# A nanobody against a Lactobacillus crispatus phage protein

## The starting design

The target is a phage protein from Lactobacillus crispatus, and the binder is a 126-residue nanobody. Every structure and binding effect described here is a computed prediction, not a measurement.

Target sequence: MTKLKYYEASADNDNFAVVEATSPGQAKYKYIQGDVVPFFEGYDNSDCEFTEVRVRRLKKLDNFEPNDTFNILKTLITQYSWTFSDGFCELDDSSYSDESLRHYLEYGDVDFQED

Starting nanobody: QVQLQESGGGLVQAGGSLRLSCAASGGTSSIYTMAWFRQAPGKAREFAAGISWRNGRTDYEDSVKGRFTISRDNAKNTMYLQMNSLKPEDTAVYYCAAITRLYPSPGEPPVVYDYWGKGTQVTVSS

Co-folded model of the target and the binder:
Amino acid sequence: MTKLKYYEASADNDNFAVVEATSPGQAKYKYIQGDVVPFFEGYDNSDCEFTEVRVRRLKKLDNFEPNDTFNILKTLITQYSWTFSDGFCELDDSSYSDESLRHYLEYGDVDFQED
Amino acid sequence: QVQLQESGGGLVQAGGSLRLSCAASGGTSSIYTMAWFRQAPGKAREFAAGISWRNGRTDYEDSVKGRFTISRDNAKNTMYLQMNSLKPEDTAVYYCAAITRLYPSPGEPPVVYDYWGKGTQVTVSS
């Protein structure tokens, strides 16, 4: 039984997502089909050609289930230099704390940050 | 599922004031940031002012600093834009926009406003 692996996938270094796949080729196909790990669902990559997809193996994610959003994102930020932004603040490796990531993931109430 | 509805636009004399409102409804618990964009006739849509839902920080396009004030009312899920000292060049359709989804990346993350209102017209006569 072939064990699934994780890949970073992008359309020519744009619209980055994470894909669980058995090979780089499968990762490209899944990316185009929108078959990505849950946090990244909703991308429409169907007009991206197979030859435009760039993939990179993300071995440090291998111990996580695809829906383990917290640990996947933590690893992306702290081990793979990913950044995310809400337009005002950036969260990257240098500013990372578990609390800061939890705030972004659990923060959906518009009143949470109103001191 | 966020829905955004602007109101408060209209015709005003140069030097006058208007207050725009943007009421947010639906899945508003996912809002990270809200902003006002404007589009003058024949021009590209451009950022005017923004406010973080997370911590209340604000940002303004240079041409409106000191004249426009963005704010929010938490109880009503409503964002406001107080526009003072209006000039004819402020004439535009003003759009409310929201960031409800983050797009992390291994480089510069994009800032994507994924919900938009229909716009409200502001006309400033000379």

Numbering runs sequentially along each chain, not by an antibody scheme. Swaps are always in the binder.

The nanobody sits mostly on target loops. Binder Thr33 in CDR1 and Ser52, Arg57 and Asp59 in CDR2 surround target Phe88. In CDR3, Leu102 lies against target Phe84, Ser85, Asp86 and Tyr104, while binder residues 103 to 106 cover an aromatic patch that includes target Phe16, Phe39, Tyr43 and Trp82. This design is the current lead at the outset.

## CDR2 and the aromatic patch

Trial 1. The variant with Asn55→Gly, Arg101→Thr and Pro106→Val is predicted to be affinity-reducing. Arg101 hydrogen-bonds to the backbone of target Phe39 and Glu41 and rests on Tyr43, whereas the shorter threonine holds no contact. Val106 keeps proline's partners, and Gly55 gains a backbone hydrogen bond to target Asp111. Losing arginine's reach is a plausible cost.

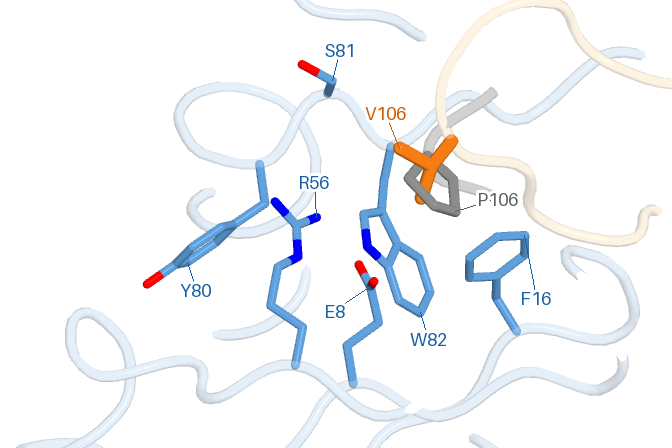
Pro106→Val near target Phe16 and Trp82, with the old side chain gray, the new one orange and target residues blue. Here and below, any dashes link polar atoms that lie close in one sampled model; only those that persist from model to model count as bonds in the text.

Trial 2. The verdict on Arg54→Ala with Asp59→Asn is essentially unchanged predicted binding. Position 54 only brushes the target either way, and Asn59 meets target Phe88 as aspartate does. Neither charge seems essential here, and the lead stays.

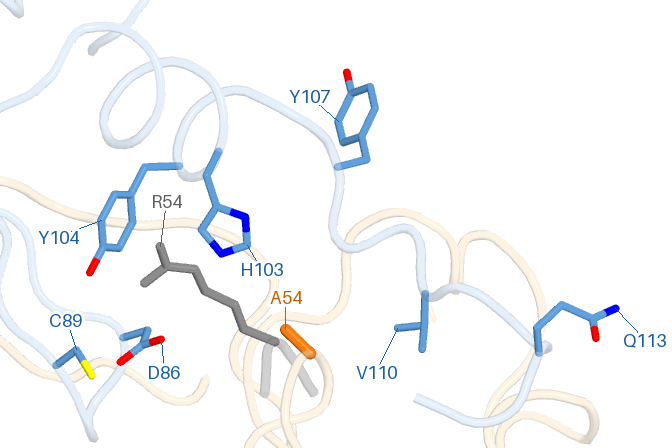
Arg54→Ala near target Asp86, His103, Tyr107 and Val110.

Trial 3. With Gly50→Glu and Arg101→Trp, predicted binding deteriorates sharply. The complex cannot be modelled reliably, so there are no new contacts to read. Glutamate may crowd target Phe88, and tryptophan may fit poorly where arginine bonds to the target backbone.

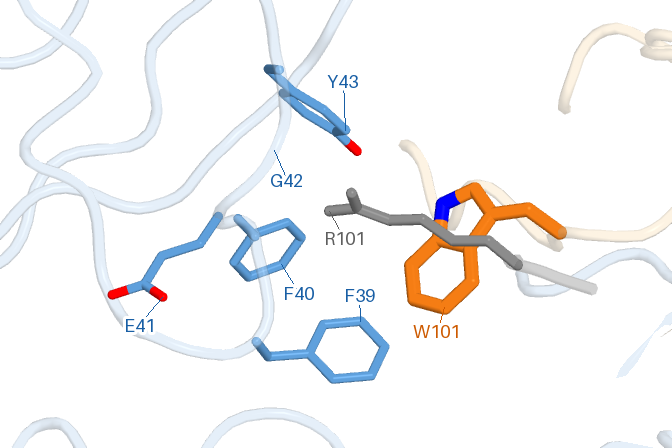
Arg101→Trp beside target Phe39, Glu41 and Tyr43.

Trial 4. In a word, the prediction for Pro104→Gly is better. Proline lies against target Phe39, Phe40, Trp82 and Phe84, while glycine only grazes this patch. The nanobody resettles, however: binder Leu102 reaches target Phe39, Arg54 meets target Gly108, and Arg57 trades its hydrogen bond to target Phe88 for a salt bridge with Asp109. Removing the rigid ring probably lets CDR3 seat more comfortably. This becomes the current lead.

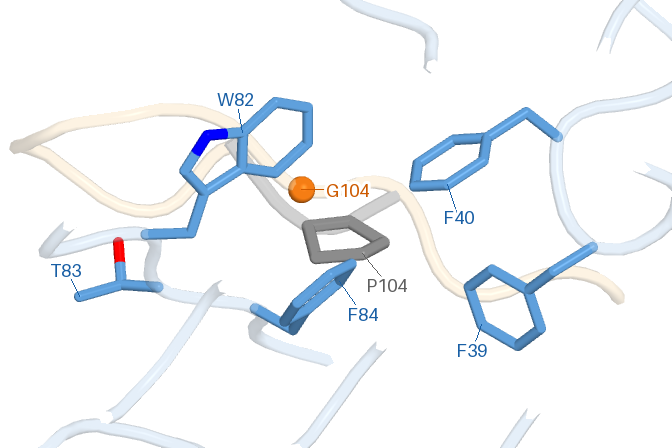
Pro104→Gly among target Phe39, Phe40, Trp82 and Phe84.

## The CDR2 tip and CDR3

Trial 5. For Asn55→Asp, Arg101→Phe and Leu102→Phe, the computed affinity declines. Asn55 rests against target Asp109, but aspartate loses that contact, perhaps through charge repulsion. Phe101 gives up arginine's backbone hydrogen bonds, and the binder's Arg57 salt bridge goes too. Phe102 keeps leucine's partners and adds target Leu91, making it the least obvious suspect.

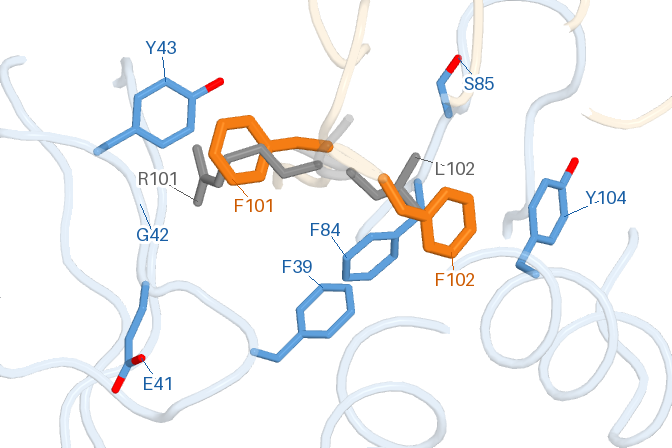
Leu102→Phe and Arg101→Phe near target Phe39, Tyr43, Phe84 and Tyr104.

Trial 6. The variant with Asn55→Ile and Glu108→Asp is predicted to bind less avidly than the current lead. Ile55 still meets target Asp109, though a nonpolar group is an awkward neighbour for a carboxylate. Binder position 108 has no lasting contact either way. Binder Leu102 also slips off target Phe84 and Ser85, which may contribute.

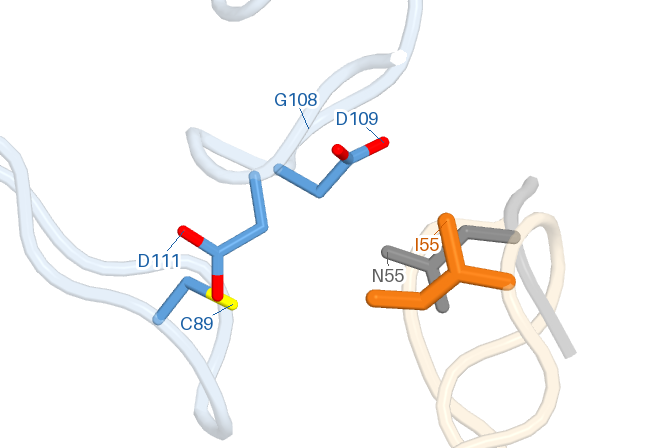
Asn55→Ile near target Asp109 and Asp111.

Trial 7. Arg54→Tyr with Pro109→His is a change predicted to reduce affinity. Tyr54 leaves target Gly108 and only skims Tyr107. Pro109 lies along target Thr83, Phe84 and Ser85, a fit that histidine largely loses, and binder Leu102 again leaves Phe84 and Ser85. Compact proline may suit this stretch better.

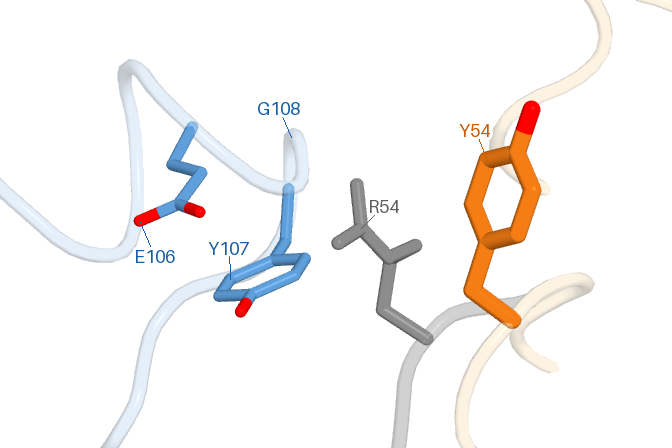
Arg54→Tyr beside target Glu106, Tyr107 and Gly108.

## CDR3 between target Asp14 and Phe84

Trial 8. The predicted verdict on Tyr103→Met with Pro110→Arg is about the same binding. Methionine stays on target Tyr43 but loses tyrosine's hydrogen bonds to the backbone of target Asn15 and Phe16. Arg110 forms a salt bridge with target Asp14, where proline has no partner. Gain and loss may cancel, and neither swap is kept.

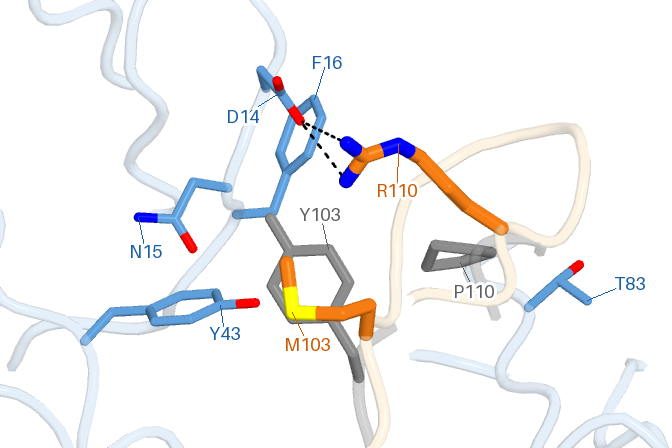
Tyr103→Met and Pro110→Arg near target Asp14, Asn15 and Tyr43.

Trial 9. With Thr33→Ser and Tyr103→Ile, modelled binding weakens. Serine loses threonine's hydrogen bond to the target Asp86 backbone and its contact with Phe88, and binder Arg57 leaves that ring too. Ile103 keeps target Tyr43 and gains a backbone bond to Ser85, but drops Asn15 and Phe16. Threonine's methyl group may help secure the hold on target Phe88.

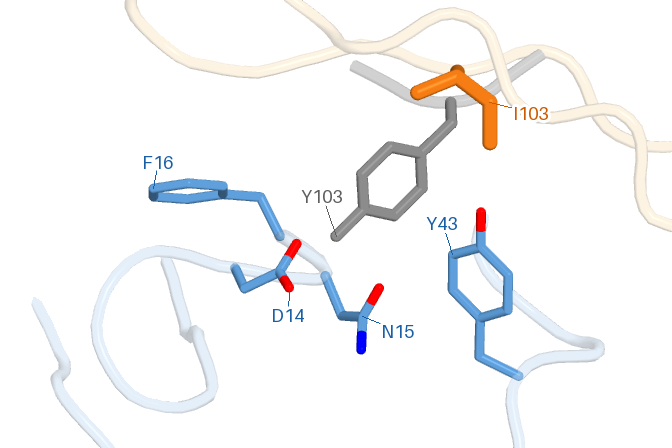
Tyr103→Ile near target Asn15, Phe16 and Tyr43.

Trial 10. Summed up in a word, Leu102→Phe with Gly107→Asn is predicted to be neutral. Phe102 again adds target Leu91, while Asn107 loses glycine's backbone hydrogen bonds to target Ser81 and Thr83. The site around binder position 102 apparently has room for a ring, though any benefit could be masked. The lead stays.

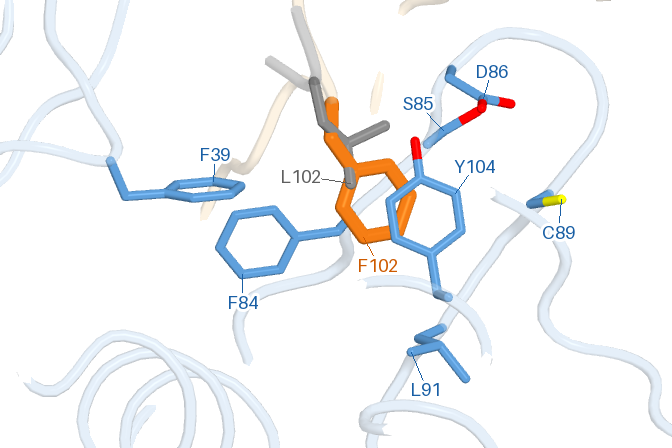
Leu102→Phe among target Phe39, Phe84, Leu91 and Tyr104.

## Around target Phe88 and Trp82

Trial 11. For Tyr32→Phe, Gly50→Ser and Ile99→Thr, predicted affinity falls steeply. Phe32 keeps target Asp86 but exchanges Tyr104 for Gly108. Ser50 presses on target Phe88, which glycine only grazes, and Thr99 loses a faint contact with target Asp86. Binder Leu102 also leaves target Phe84 and Ser85. These modest changes do not explain the size of the drop.

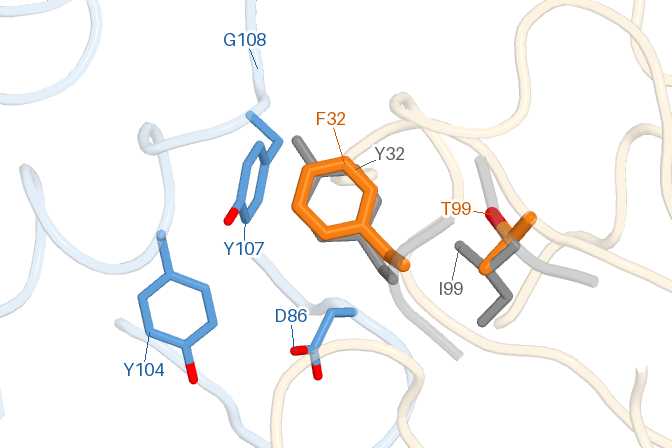
Tyr32→Phe and Ile99→Thr near target Asp86, Tyr104 and Gly108.

Trial 12. The Gly104→Tyr, Pro106→Trp and Pro109→Ala variant is expected to bind far less avidly than the current lead. No dependable bound arrangement emerges. Two large rings may overfill the space by target Phe16 and Trp82, while alanine removes the proline that lies along target Thr83 to Ser85.

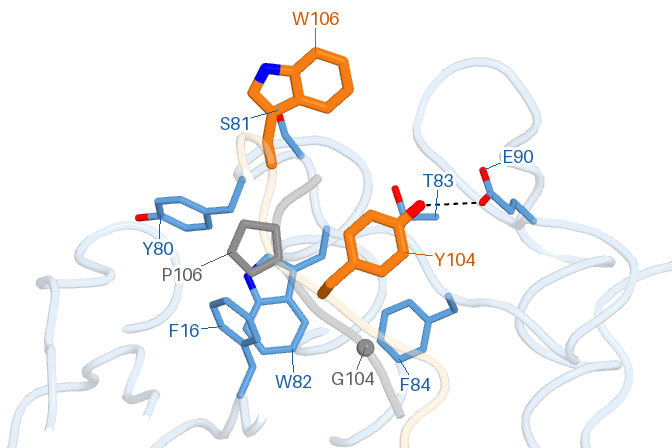
Gly104→Tyr and Pro106→Trp near target Phe16, Trp82 and Phe84.

Trial 13. Gly50→Leu, Ile99→Leu and Tyr103→Arg together are affinity-reducing in the prediction. Arg103 hydrogen-bonds to target Tyr43 but gives up Asn15 and Phe16, and Leu99 holds no contact. Leu50 meets target Phe88, yet the nanobody moves and its Thr33 and Ser52 lose that ring. All the substitutions tried at position 50 accompany losses, suggesting little spare room, although none is tested alone.

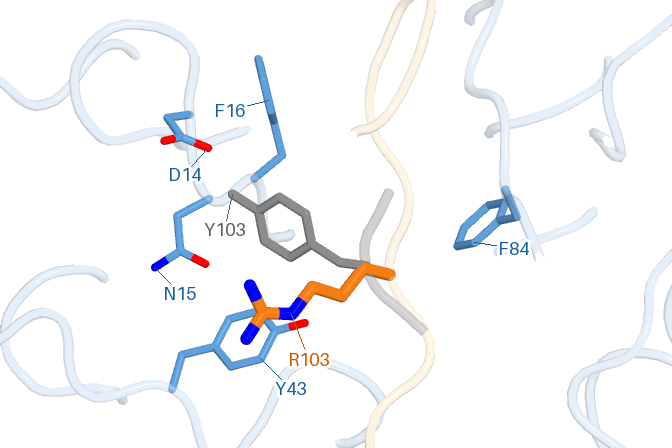
Tyr103→Arg near target Asn15, Phe16 and Tyr43.

Trial 14. The verdict on Ser52→Arg with Leu102→Pro is greatly reduced predicted binding. Arg52 keeps target Phe88 and adds salt bridges to Asp86 and Asp109, but binder Arg57 leaves the ring. Pro102 retains target Phe39 and gains a backbone hydrogen bond to Tyr43, while abandoning Phe84, Ser85, Asp86 and Tyr104. The new charge pairs seem unable to repay the lost packing.

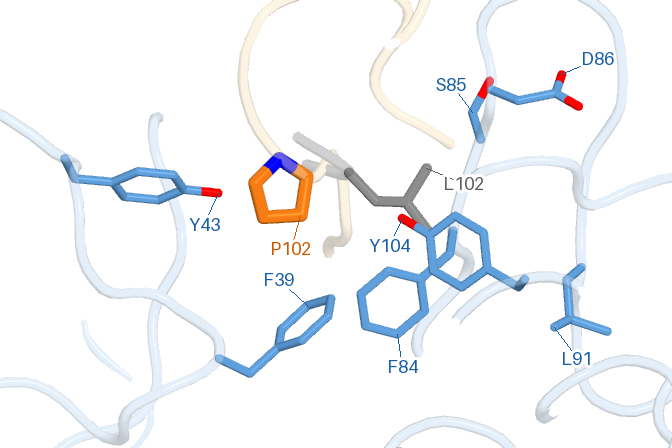
Leu102→Pro among target Phe39, Tyr43, Phe84 and Tyr104.

## CDR3 and the target's acidic loops

Trial 15. With Leu102→Ile alone, computed binding deteriorates. Isoleucine keeps most of leucine's partners but misses target Phe39, and the salt bridge from binder Arg57 to target Asp109 disappears. Branching closer to the backbone seems to fit less well in this version of the loop.

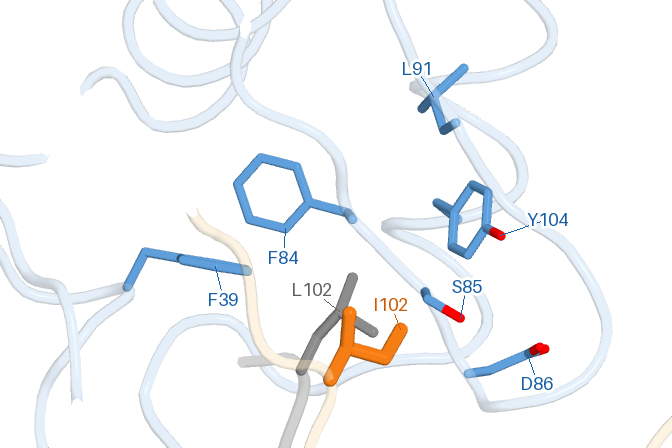
Leu102→Ile among target Phe39, Phe84 and Tyr104.

Trial 16. For Pro110→Leu with Val112→Arg, the one-word prediction is better. Val112 rests on target Tyr43, whereas arginine forms a salt bridge with target Asp14 and a hydrogen bond to Asn15. Leu110 only brushes target Asp14, so arginine is the likelier contributor. Unlike trial 8, this reaches that aspartate with binder Tyr103 still in place. Both swaps enter the current lead.

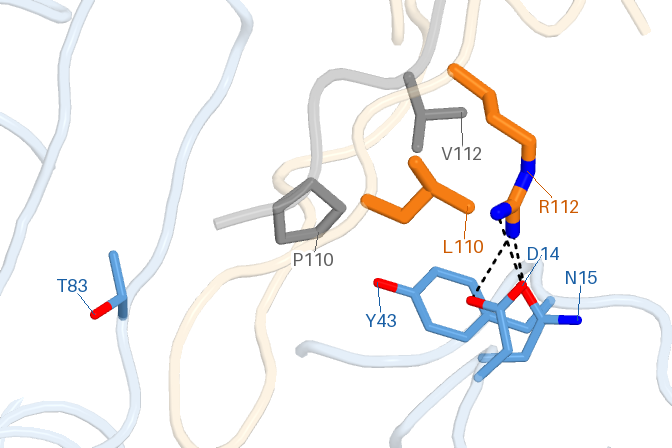
Val112→Arg and Pro110→Leu near target Asp14, Asn15 and Tyr43.

Trial 17. For Ser29→Asp, Leu102→Ile and Val111→Leu, predicted affinity improves. Position 29 stays off the target. Ile102 again loses target Phe39 but now reaches Val110, and the longer Leu111 extends from target Ser85 to Gly87. Binder Tyr32 gains a hydrogen bond to the target Gly108 backbone, and Asn55 one to target Asp111, while binder Arg54 loses contacts. Since Ile102 fares worse alone in trial 15, the gain probably depends on its companions or the updated loop. All three swaps join the current lead.

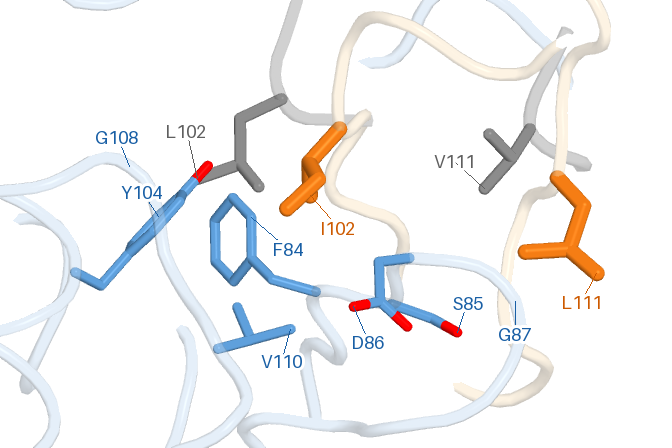
Leu102→Ile and Val111→Leu near target Phe84, Ser85, Gly87 and Val110.

Trial 18. The variant with Ser52→Arg and Tyr103→Asn is predicted to bind much less avidly than the current lead. Asn103 stays on target Tyr43 and adds a hydrogen bond to it. Arg52 forms salt bridges with target Asp86, Asp109 and Asp111, but binder Tyr32, Asn55 and Arg57 lose their respective links to target Asp86, Asp111 and the Phe88 backbone. As in trial 14, the long arginine may disturb its neighbours.

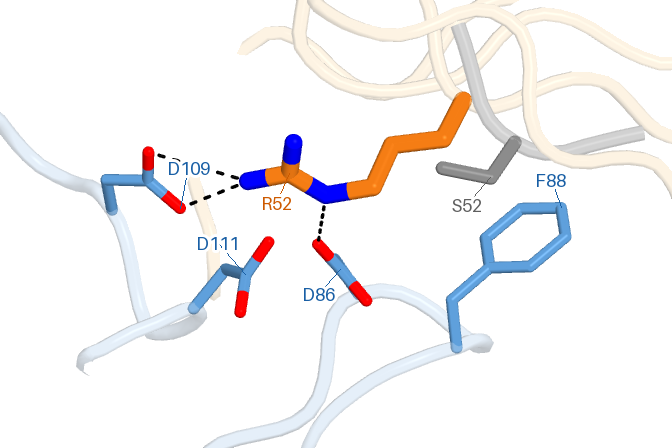
Ser52→Arg among target Asp86, Phe88, Asp109 and Asp111.

## The resulting design

The best design comes from trial 17 and carries Ser29→Asp, Leu102→Ile, Pro104→Gly, Pro110→Leu, Val111→Leu and Val112→Arg. It is predicted to bind far better than the start, with a confidently modelled interface.

Final nanobody: QVQLQESGGGLVQAGGSLRLSCAASGGTDSIYTMAWFRQAPGKAREFAAGISWRNGRTDYEDSVKGRFTISRDNAKNTMYLQMNSLKPEDTAVYYCAAITRIYGSPGEPLLRYDYWGKGTQVTVSS

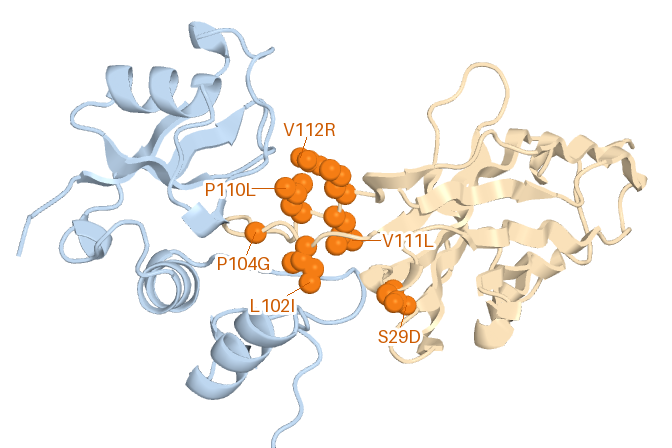
The whole final complex, with the target pale blue, the binder pale orange and side chains that differ from the start as orange spheres.

## What this target wants

The predictions favor a close fit along target Trp82 to Phe88. Around target Phe88, they favor small residues at binder positions 50 and 52, with Thr33 and Arg57 supplying both packing and hydrogen bonds to the target backbone. Binder Tyr32 and Asn55 add polar links to target Gly108 and Asp111.

In CDR3, position 102 suits a sizeable hydrophobic side chain against target Phe84 and Tyr104, with the best shape depending on context. Binder Tyr103 covers target Tyr43, Pro106 sits against target Phe16 and Trp82, and Pro109 and Leu111 lie along target Thr83 to Gly87. Glycine at binder position 104 is the only improvement isolated by a single swap. Arginine at 112 complements target Asp14 and Asn15.

The predictions, mostly from combined swaps, argue against bulky rings at binder positions 104 and 106, proline at 102, added bulk at 50 or 52, and replacing Asn55 or Arg101. Even beside this target's many aspartates, extra salt bridges appear to help only when the surrounding fit survives.